Client: How does a small helical binder grip a site made largely of aromatic and aliphatic side chains while accommodating the polar groups among them? The target is a lipocalin-like domain-containing protein from Sphingobacteriaceae.

Target sequence: MKKTLLLLMVCLGLACKKKTVNAEDDITKYSWPLQSATVSPALLINGQLETDFKTKSASQACLNHNYSIEFFKSGNFAFGSNGPLCDMISYKNATWVKNGSQITLNYGTGSSHTIQISGSVITDKYVFEQNNTTYTVTYIFTAKPK

Starting minibinder: NEESDEEFEAYLKKLKEMKENVKTEEDFKEFKEFMQEFVKKVGVLPKDLPILIALEMQAEDKVKKQ

This is the structural model for those sequences.
């Protein structure tokens, strides 16, 4: 009798602890706010070398205004922001497919982009060219419970 | 597509030229207005945000030092 009750309580306790550890198991249960955006090599701004694209952005830059990704169970995704430039990002047929640690974003225009997920962290990288230099911007998104 | 990519590149080239010529607050205002028209007309993919942000930071820097 006592051994059976103890086993039941242990099983209930273990079951209660499973759900909160790994956002990559169901990315649709979380919002994914931008944690950081870093440029490399550093960009020359106002006589200083800058690596921070999130907090040092100009007045119209949106990355410090609740920039995020959301994934829907429908298979669609969206970027969100409260900033003027990024709040215009909208794609009618934006879909996602997850395969292990890779999430492929399809923008409905023939363009796609693959991002990486590990645990509660999404890593997303882009390149641009300026003055014969290739810059890489790394976005880090972290899971936030809805 | 390839047509929207060509239009995007044309707008980006114009924006880069405008950034180089920013000298006054009025020039920076015109730069920002053009960037908003650009994004509205052509659309922006996440891959394109970094260059647009860099150009705006650099354009703003030109008027903060004056």
């Amino acid at each position: 009798m006592k051994k059976t009750l103890l086993l039941l309580m242990v099983c209930l306790g273990l079951a209660c602890k499973k759900k909160t550890v790994n956002a990559e198991d169901d990315i649709t249960k979380y919002s994914w706010p931008l944690q950081s955006a870093t440029v490399s090599p550093a960009l020359l701004i106002n006589g200083q070398l800058e690596t921070d694209f999130k907090t040092k952005s100009a007045s119209q830059a949106c990355l410090n205004h609740n920039y995020s990704i959301e994934f829907f169970k429908s298979g669609n995704f969206a970027f969100g922001s409260n900033g003027p430039l990024c709040d215009m990002i909208s794609y009618k047929n934006a879909t996602w497919v997850k395969n292990g640690s890779q999430i492929t974003l399809n923008y409905g225009t023939g363009s796609s982009h693959t991002i990486q997920i590990s645990g509660s962290v999404i890593t997303d990288k882009y390149v641009f060219e300026q003055n014969n230099t290739t810059y890489t911007v790394t976005y880090i998104f972290t899971a936030k419970p809805k | 597509n390839e047509e929207s990519d060509e239009e995007f590149e044309a707008y980006l080239k114009k924006l880069k030229e405008m950034k180089e010529n920013v000298k006054t607050e009025e020039d920076f205002k015109e730069f920002k207005e053009f960037m908003q028209e650009f994004v509205k007309k052509v659309g922006v993919l996440p891959k394109d945000l970094p260059i647009l942000i860099a150009l705006e930071m650099q354009a703003e820097d030109k008027v903060k030092k004056q």

Consultant: The binder's second helix lies against target Gln60, Leu85 and Met88. The following loop and third helix meet the target's aromatic residues, including Phe53, Tyr91, Tyr126 and Phe128. All structures and binding outcomes here are computed predictions, not measurements.

Client: What consequence do the binder substitutions Met35 to Ala and Gly43 to Asn have?

Consultant: Predicted binding becomes stronger, and this design becomes the parent sequence. Ala35 gives up most of methionine's packing on target Leu85, while Asn43 in the loop brushes target Tyr91 and Thr109. Binder Val39 also reaches target Ile89. A smaller residue 35 may let the helix settle differently, but either substitution could be responsible.

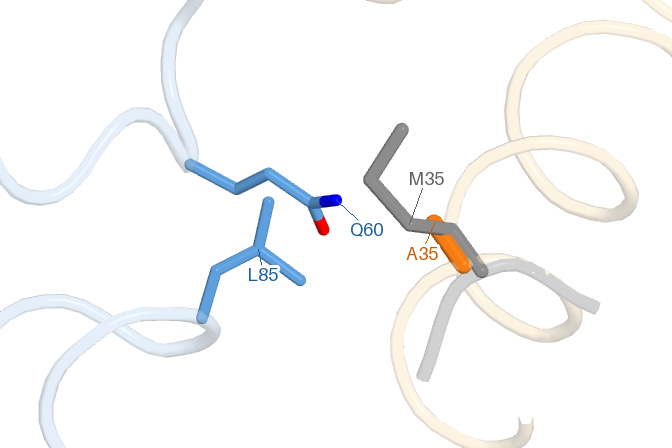
Binder Met35 to Ala beside target Gln60 and Leu85, with the old side chain gray, the new one orange and target residues blue. Each close-up shows one of several predicted models, with close polar atoms joined by dashes; the description keeps to bonds found in a majority of the models.

Client: What happens if we go with Gln36 to Phe, Val39 to Ile and Leu45 to Ala?

Consultant: Modelled binding gets much weaker, so the parent stays. Phe36 cannot make glutamine's hydrogen bond to target Gln60, and Ile39 loses target Ile89. Ala45 surrenders most of leucine's packing on target Tyr91 and Tyr107, probably because a methyl group cannot cover those rings.

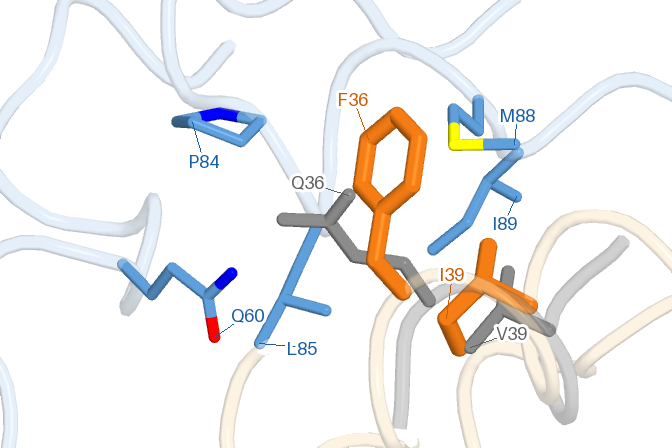
Binder Gln36 to Phe and Val39 to Ile, with target Gln60, Leu85, Met88 and Ile89.

Client: Say we engineer in Lys32 to Arg and Glu60 to Gly. Gain, loss, or no real change?

Consultant: No real change is predicted, and neither is retained. Arg32 loses lysine's packing on target Gln60, and Gly60 only grazes target Ala58, where glutamate packs. Those contacts appear to contribute little.

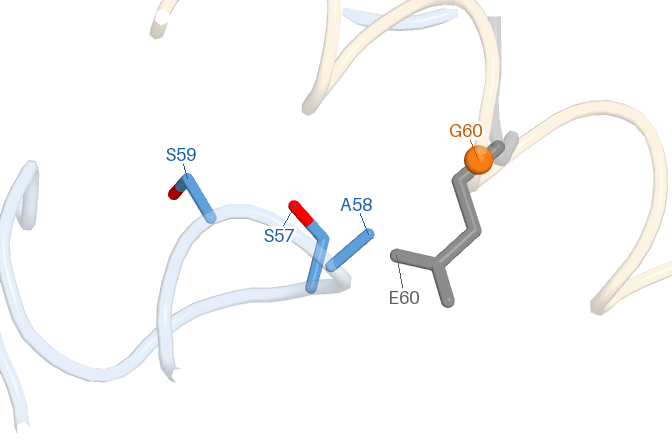
Binder Glu60 to Gly near target Ser57, Ala58 and Ser59.

Client: Val39 to Thr, Leu49 to Tyr and Asp61 to Thr: keep or toss?

Consultant: Toss; predicted binding worsens sharply, with no reliable placement of the binder. In the parent, Val39 packs against target Leu85, Met88 and Ile89, Leu49 lightly touches target Cys86 and Ile89, and Asp61 meets target Ile45 and Asn46. A hydroxyl at 39 may suit that greasy patch poorly, and tyrosine may crowd position 49.

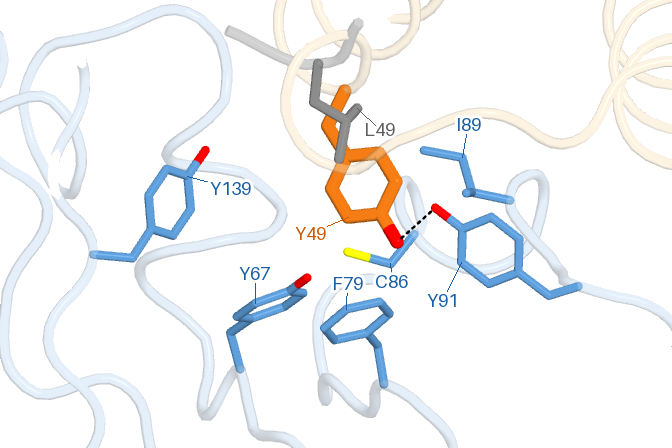
Binder Leu49 to Tyr among target Tyr67, Cys86, Ile89 and Tyr139.

Client: What's the verdict on Ala35 to Trp, Leu55 to Ser and Met57 to Gln?

Consultant: Unfavourable, with far weaker binding expected and a complex too uncertain to interpret. The parent's Met57 rests on target Ile45, Phe53 and Ser57, a largely nonpolar setting where an amide may fit badly. Tryptophan could also crowd target Gln60 and Leu85. Binder Leu55 has only a glancing contact with target Gln130 to lose.

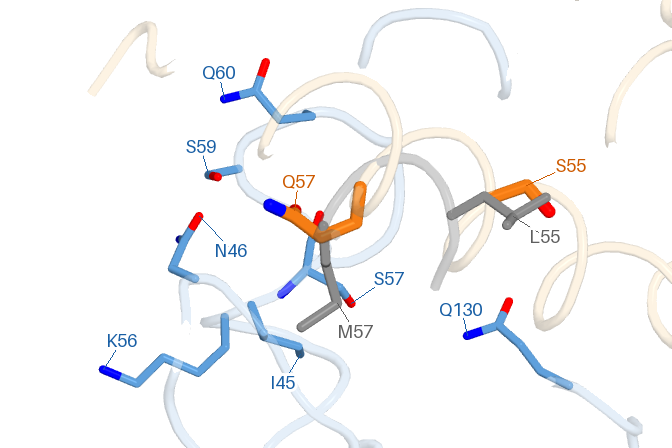
Binder Met57 to Gln and Leu55 to Ser, with target Ile45, Ser57 and Gln130.

Client: Rate Pro46 to Leu, Leu49 to Lys and Ile51 to Leu.

Consultant: Very harmful, most likely; the prediction finds no dependable binding arrangement. The parent's Pro46, at the start of the third helix, nestles among target Phe79, Tyr91, Tyr107 and Tyr126, and its Ile51 lies on target Phe128. Losing proline's compact ring could spoil that fit, as could placing a charge near target Ile89.

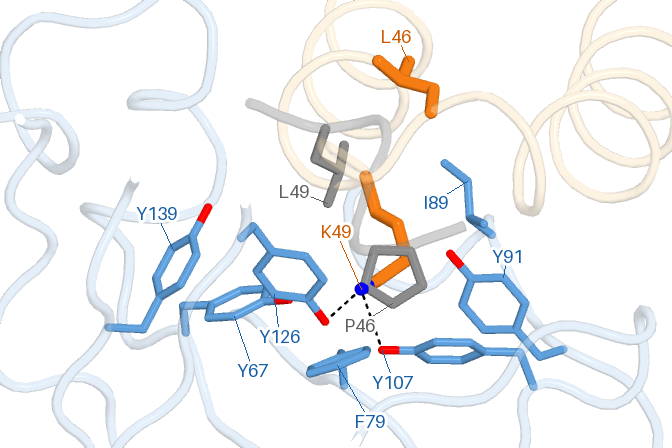
Binder Leu49 to Lys and Pro46 to Leu, with target Phe79, Ile89, Tyr91, Tyr107 and Tyr126.

Client: What do Lys40 to Arg and Lys65 to Asn do to binding?

Consultant: Essentially nothing in the prediction, so the parent stands. Arg40 keeps the charge but touches target Met88 more lightly than lysine does. Asn65, near the binder's end, adds only a faint contact with target Asn46.

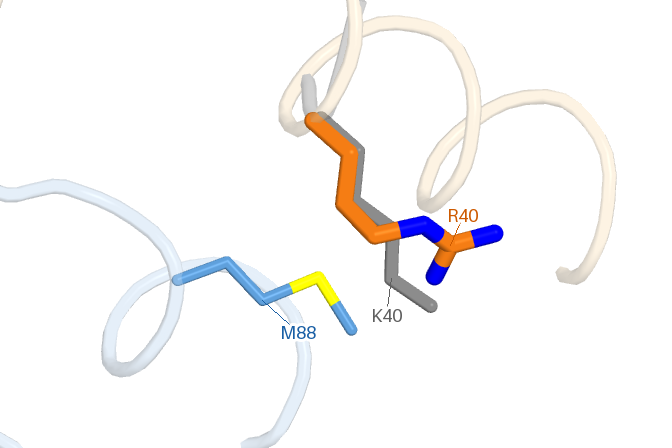
Binder Lys40 to Arg beside target Met88.

Client: What happens with Lys32 to Phe, Gln36 to Arg and Glu60 to Tyr?

Consultant: Predicted binding improves, making this the new parent sequence. Phe32 trades target Gln60 for Ala61, Pro84 and Leu85, a nonpolar patch suited to a ring. Arg36 exchanges the hydrogen bond to target Gln60 for one to the target's Pro84 backbone, plus a salt bridge with Asp87. Tyr60 only skims target Ala58, so the second helix is the likelier source of the gain.

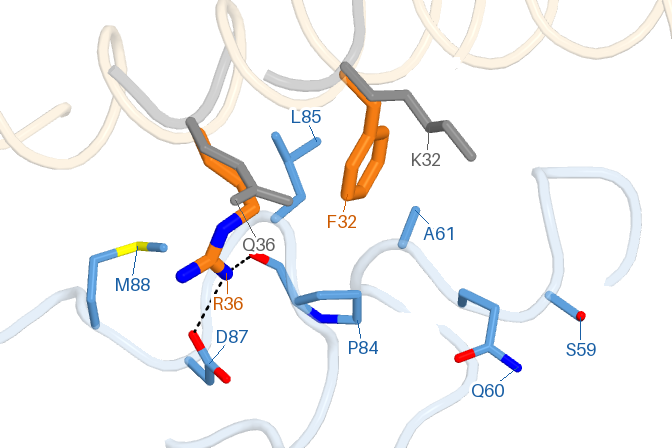
Binder Gln36 to Arg and Lys32 to Phe, with target Ala61, Pro84, Leu85 and Asp87.

Client: Suppose we introduce Phe32 to Leu, Lys47 to Asn and Met57 to Asn. Gain, loss, or neither?

Consultant: A large predicted loss, with no trustworthy pose. The substitutions remove the ring beside target Pro84, shorten the chain lying on target Tyr126, and again put an amide where methionine covers target Ile45 and Phe53. Lost nonpolar surface is a plausible common cause.

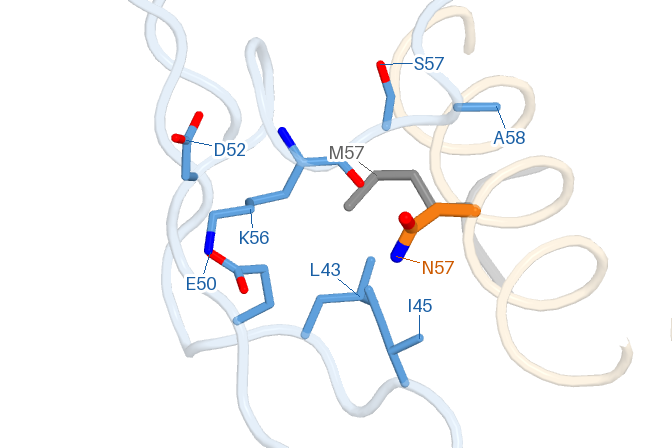
Binder Met57 to Asn, overlaid on the parent's pose, near target Ile45, Lys56 and Ser57.

Client: Glu7 to Leu, Arg36 to Ile and Val44 to Ala: keep or toss, binding-wise?

Consultant: Either; computed binding is about the same, and the parent is kept. Position 7 has no stable target contact. Ala44 preserves the hydrogen bond to target Tyr91, which uses the binder's backbone. Ile36 still packs against target Met88 but loses arginine's polar bonds, suggesting that they are dispensable.

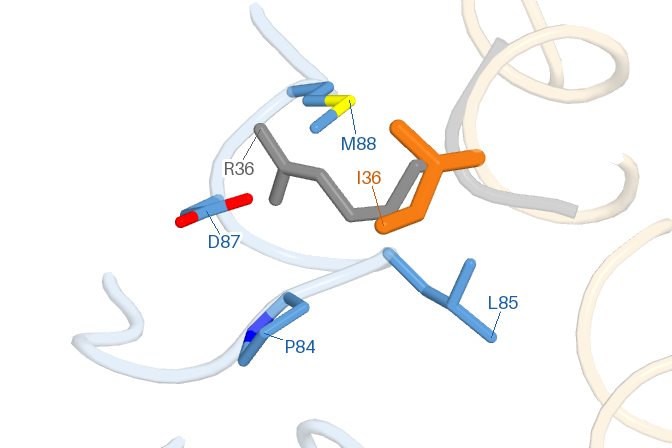
Binder Arg36 to Ile with target Pro84, Leu85, Asp87 and Met88.

Client: What's the verdict on Pro46 to Val and Glu56 to Asp?

Consultant: Strongly unfavourable for predicted binding, and the binder's position becomes uncertain. Branched valine may fit the target's aromatic cluster less well than proline. Aspartate is shorter than the glutamate touching target Ala61 and less favourable in helices, so it could contribute too.

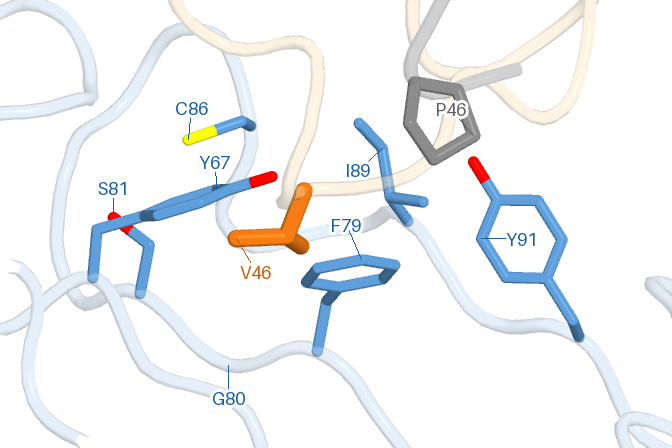
Binder Pro46 to Val, overlaid on the parent's pose, near target Tyr67, Phe79 and Tyr91.

Client: How would you rate Ile51 to Leu and Lys62 to Arg?

Consultant: Harmful, most likely, as modelled binding weakens. Leu51 still meets target Phe128, and Arg62 loses only a slight touch on target Asn46. Farther away, binder Arg36 loses its polar bonds and Val39 loses target Ile89, but similar losses are tolerated in the Ile36 design. The contacts don't clearly explain this result.

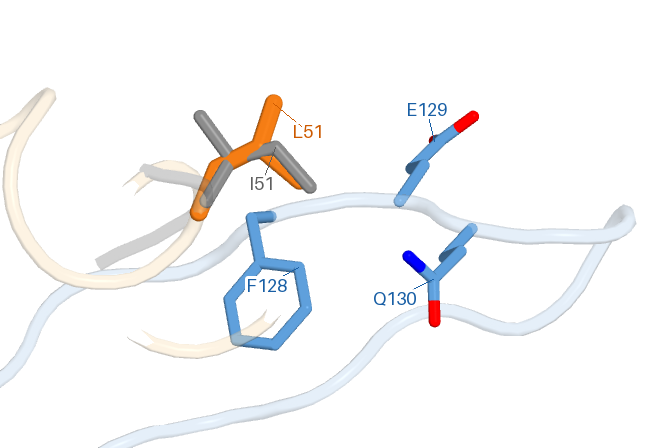
Binder Ile51 to Leu beside target Phe128, Glu129 and Gln130.

Client: What is the consequence of Arg36 to Ile with Ala54 to Tyr?

Consultant: Binding is predicted to become much weaker. Tyr54 keeps alanine's contacts with target Phe53 and Phe128, adding Leu43 and hydrogen bonds to Ser59 and Gln130. However, binder Met57 loses target Ile45, and binder Ile36 and Val39 no longer pack against target Met88. Since Ile36 is tolerated in another design, the bulky tyrosine probably displaces the binder despite its own extra contacts.

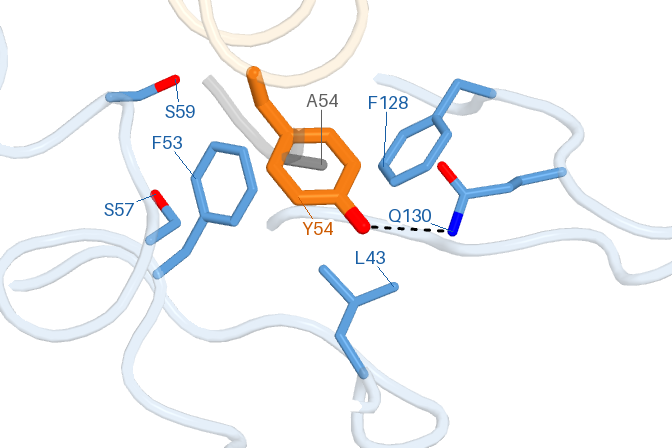
Binder Ala54 to Tyr among target Leu43, Phe53, Phe128 and Gln130.

Client: What happens if we choose Ser4 to Arg and Phe32 to Lys?

Consultant: Predicted binding gets weaker. Neither residue at position 4 engages the target steadily. Lys32 leaves the target's Ala61, Pro84 and Leu85 patch and merely brushes Gln60, while binder Arg36 loses its polar bonds. This points to the phenylalanine ring as a useful anchor.

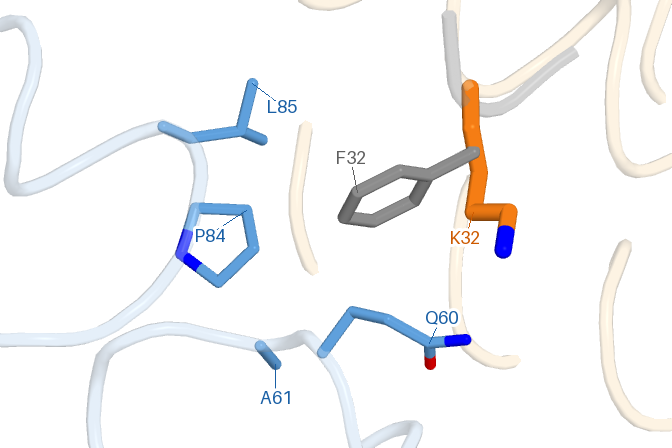
Binder Phe32 to Lys with target Gln60, Ala61, Pro84 and Leu85.

Client: Say we build in Pro46 to Ile, Ile51 to Asn and Glu56 to Ile. Gain, loss, or no real change?

Consultant: A heavy predicted loss, without a credible docked structure. Isoleucine may fit poorly among the target rings surrounding binder Pro46, and asparagine offers target Phe128 a polar group in place of hydrocarbon. The effect of Ile56, replacing the glutamate beside target Ala61, cannot be separated from these.

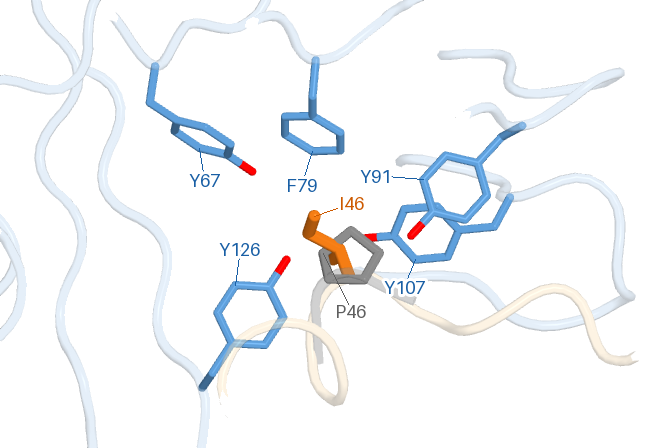
Binder Pro46 to Ile among target Phe79, Tyr91, Tyr107 and Tyr126.

Client: Pro50 to Leu and Glu56 to Asp: keep or toss?

Consultant: Toss; expected binding is far worse, and the new contacts cannot be assigned with confidence. The parent's Pro50 fits against target Phe53, Tyr126 and Phe128, and leucine could alter both that packing and the helix's shape. Asp56 may shorten the reach to target Ala61, and it appears in another much weaker design, so either substitution could be at fault.

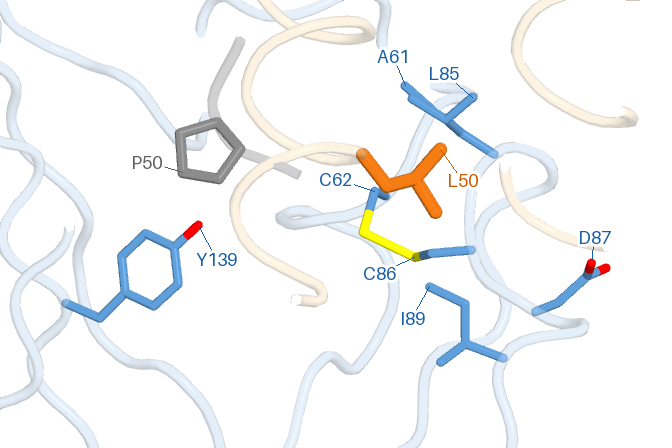
Binder Pro50 to Leu, overlaid on the parent's pose, with target Ala61, Cys86, Ile89 and Tyr139.

Client: Which design comes out best overall?

Consultant: The one carrying Lys32 to Phe, Met35 to Ala, Gln36 to Arg, Gly43 to Asn and Glu60 to Tyr. It is predicted to bind better than the start, with a confidently modelled interface.

Final sequence: NEESDEEFEAYLKKLKEMKENVKTEEDFKEFFEFAREFVKKVNVLPKDLPILIALEMQAYDKVKKQ

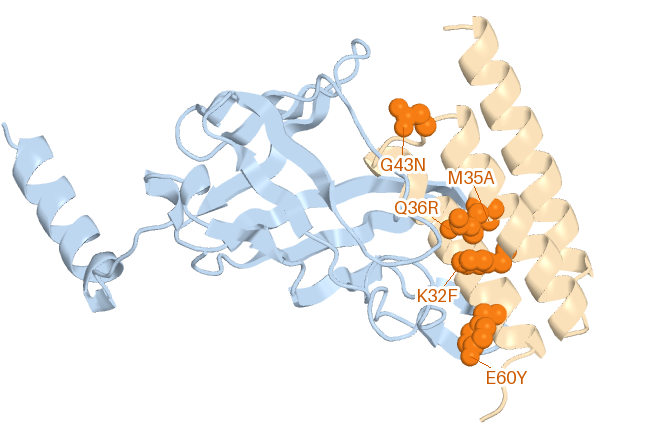
The whole final complex, with the target pale blue, the binder pale orange and side chains that differ from the start as orange spheres.

Client: So what does this target want from a binder?

Consultant: The predictions favor compact nonpolar side chains against the target's aromatic rings: binder Pro46, Pro50, Ile51 and Ala54, flanked by Leu45 and Met57, with Leu49 beside target Ile89. On the second helix, they favor an aromatic residue at 32, a small one at 35 and valine at 39, facing the target loop from Pro84 to Ile89. Position 36 accepts arginine or, in one combination, isoleucine, and positions 40, 44 and 60 seem tolerant. The best design also keeps Glu56, with Gln58 and Asp61 hydrogen bonding to target Gln130 and Asn46, respectively.

Because the substitutions come in groups, these preferences are inferences. The predictions argue against replacing either proline, trimming Leu45, adding bulky rings at 35, 49 or 54, or putting polar groups at 39, 49, 51 or 57.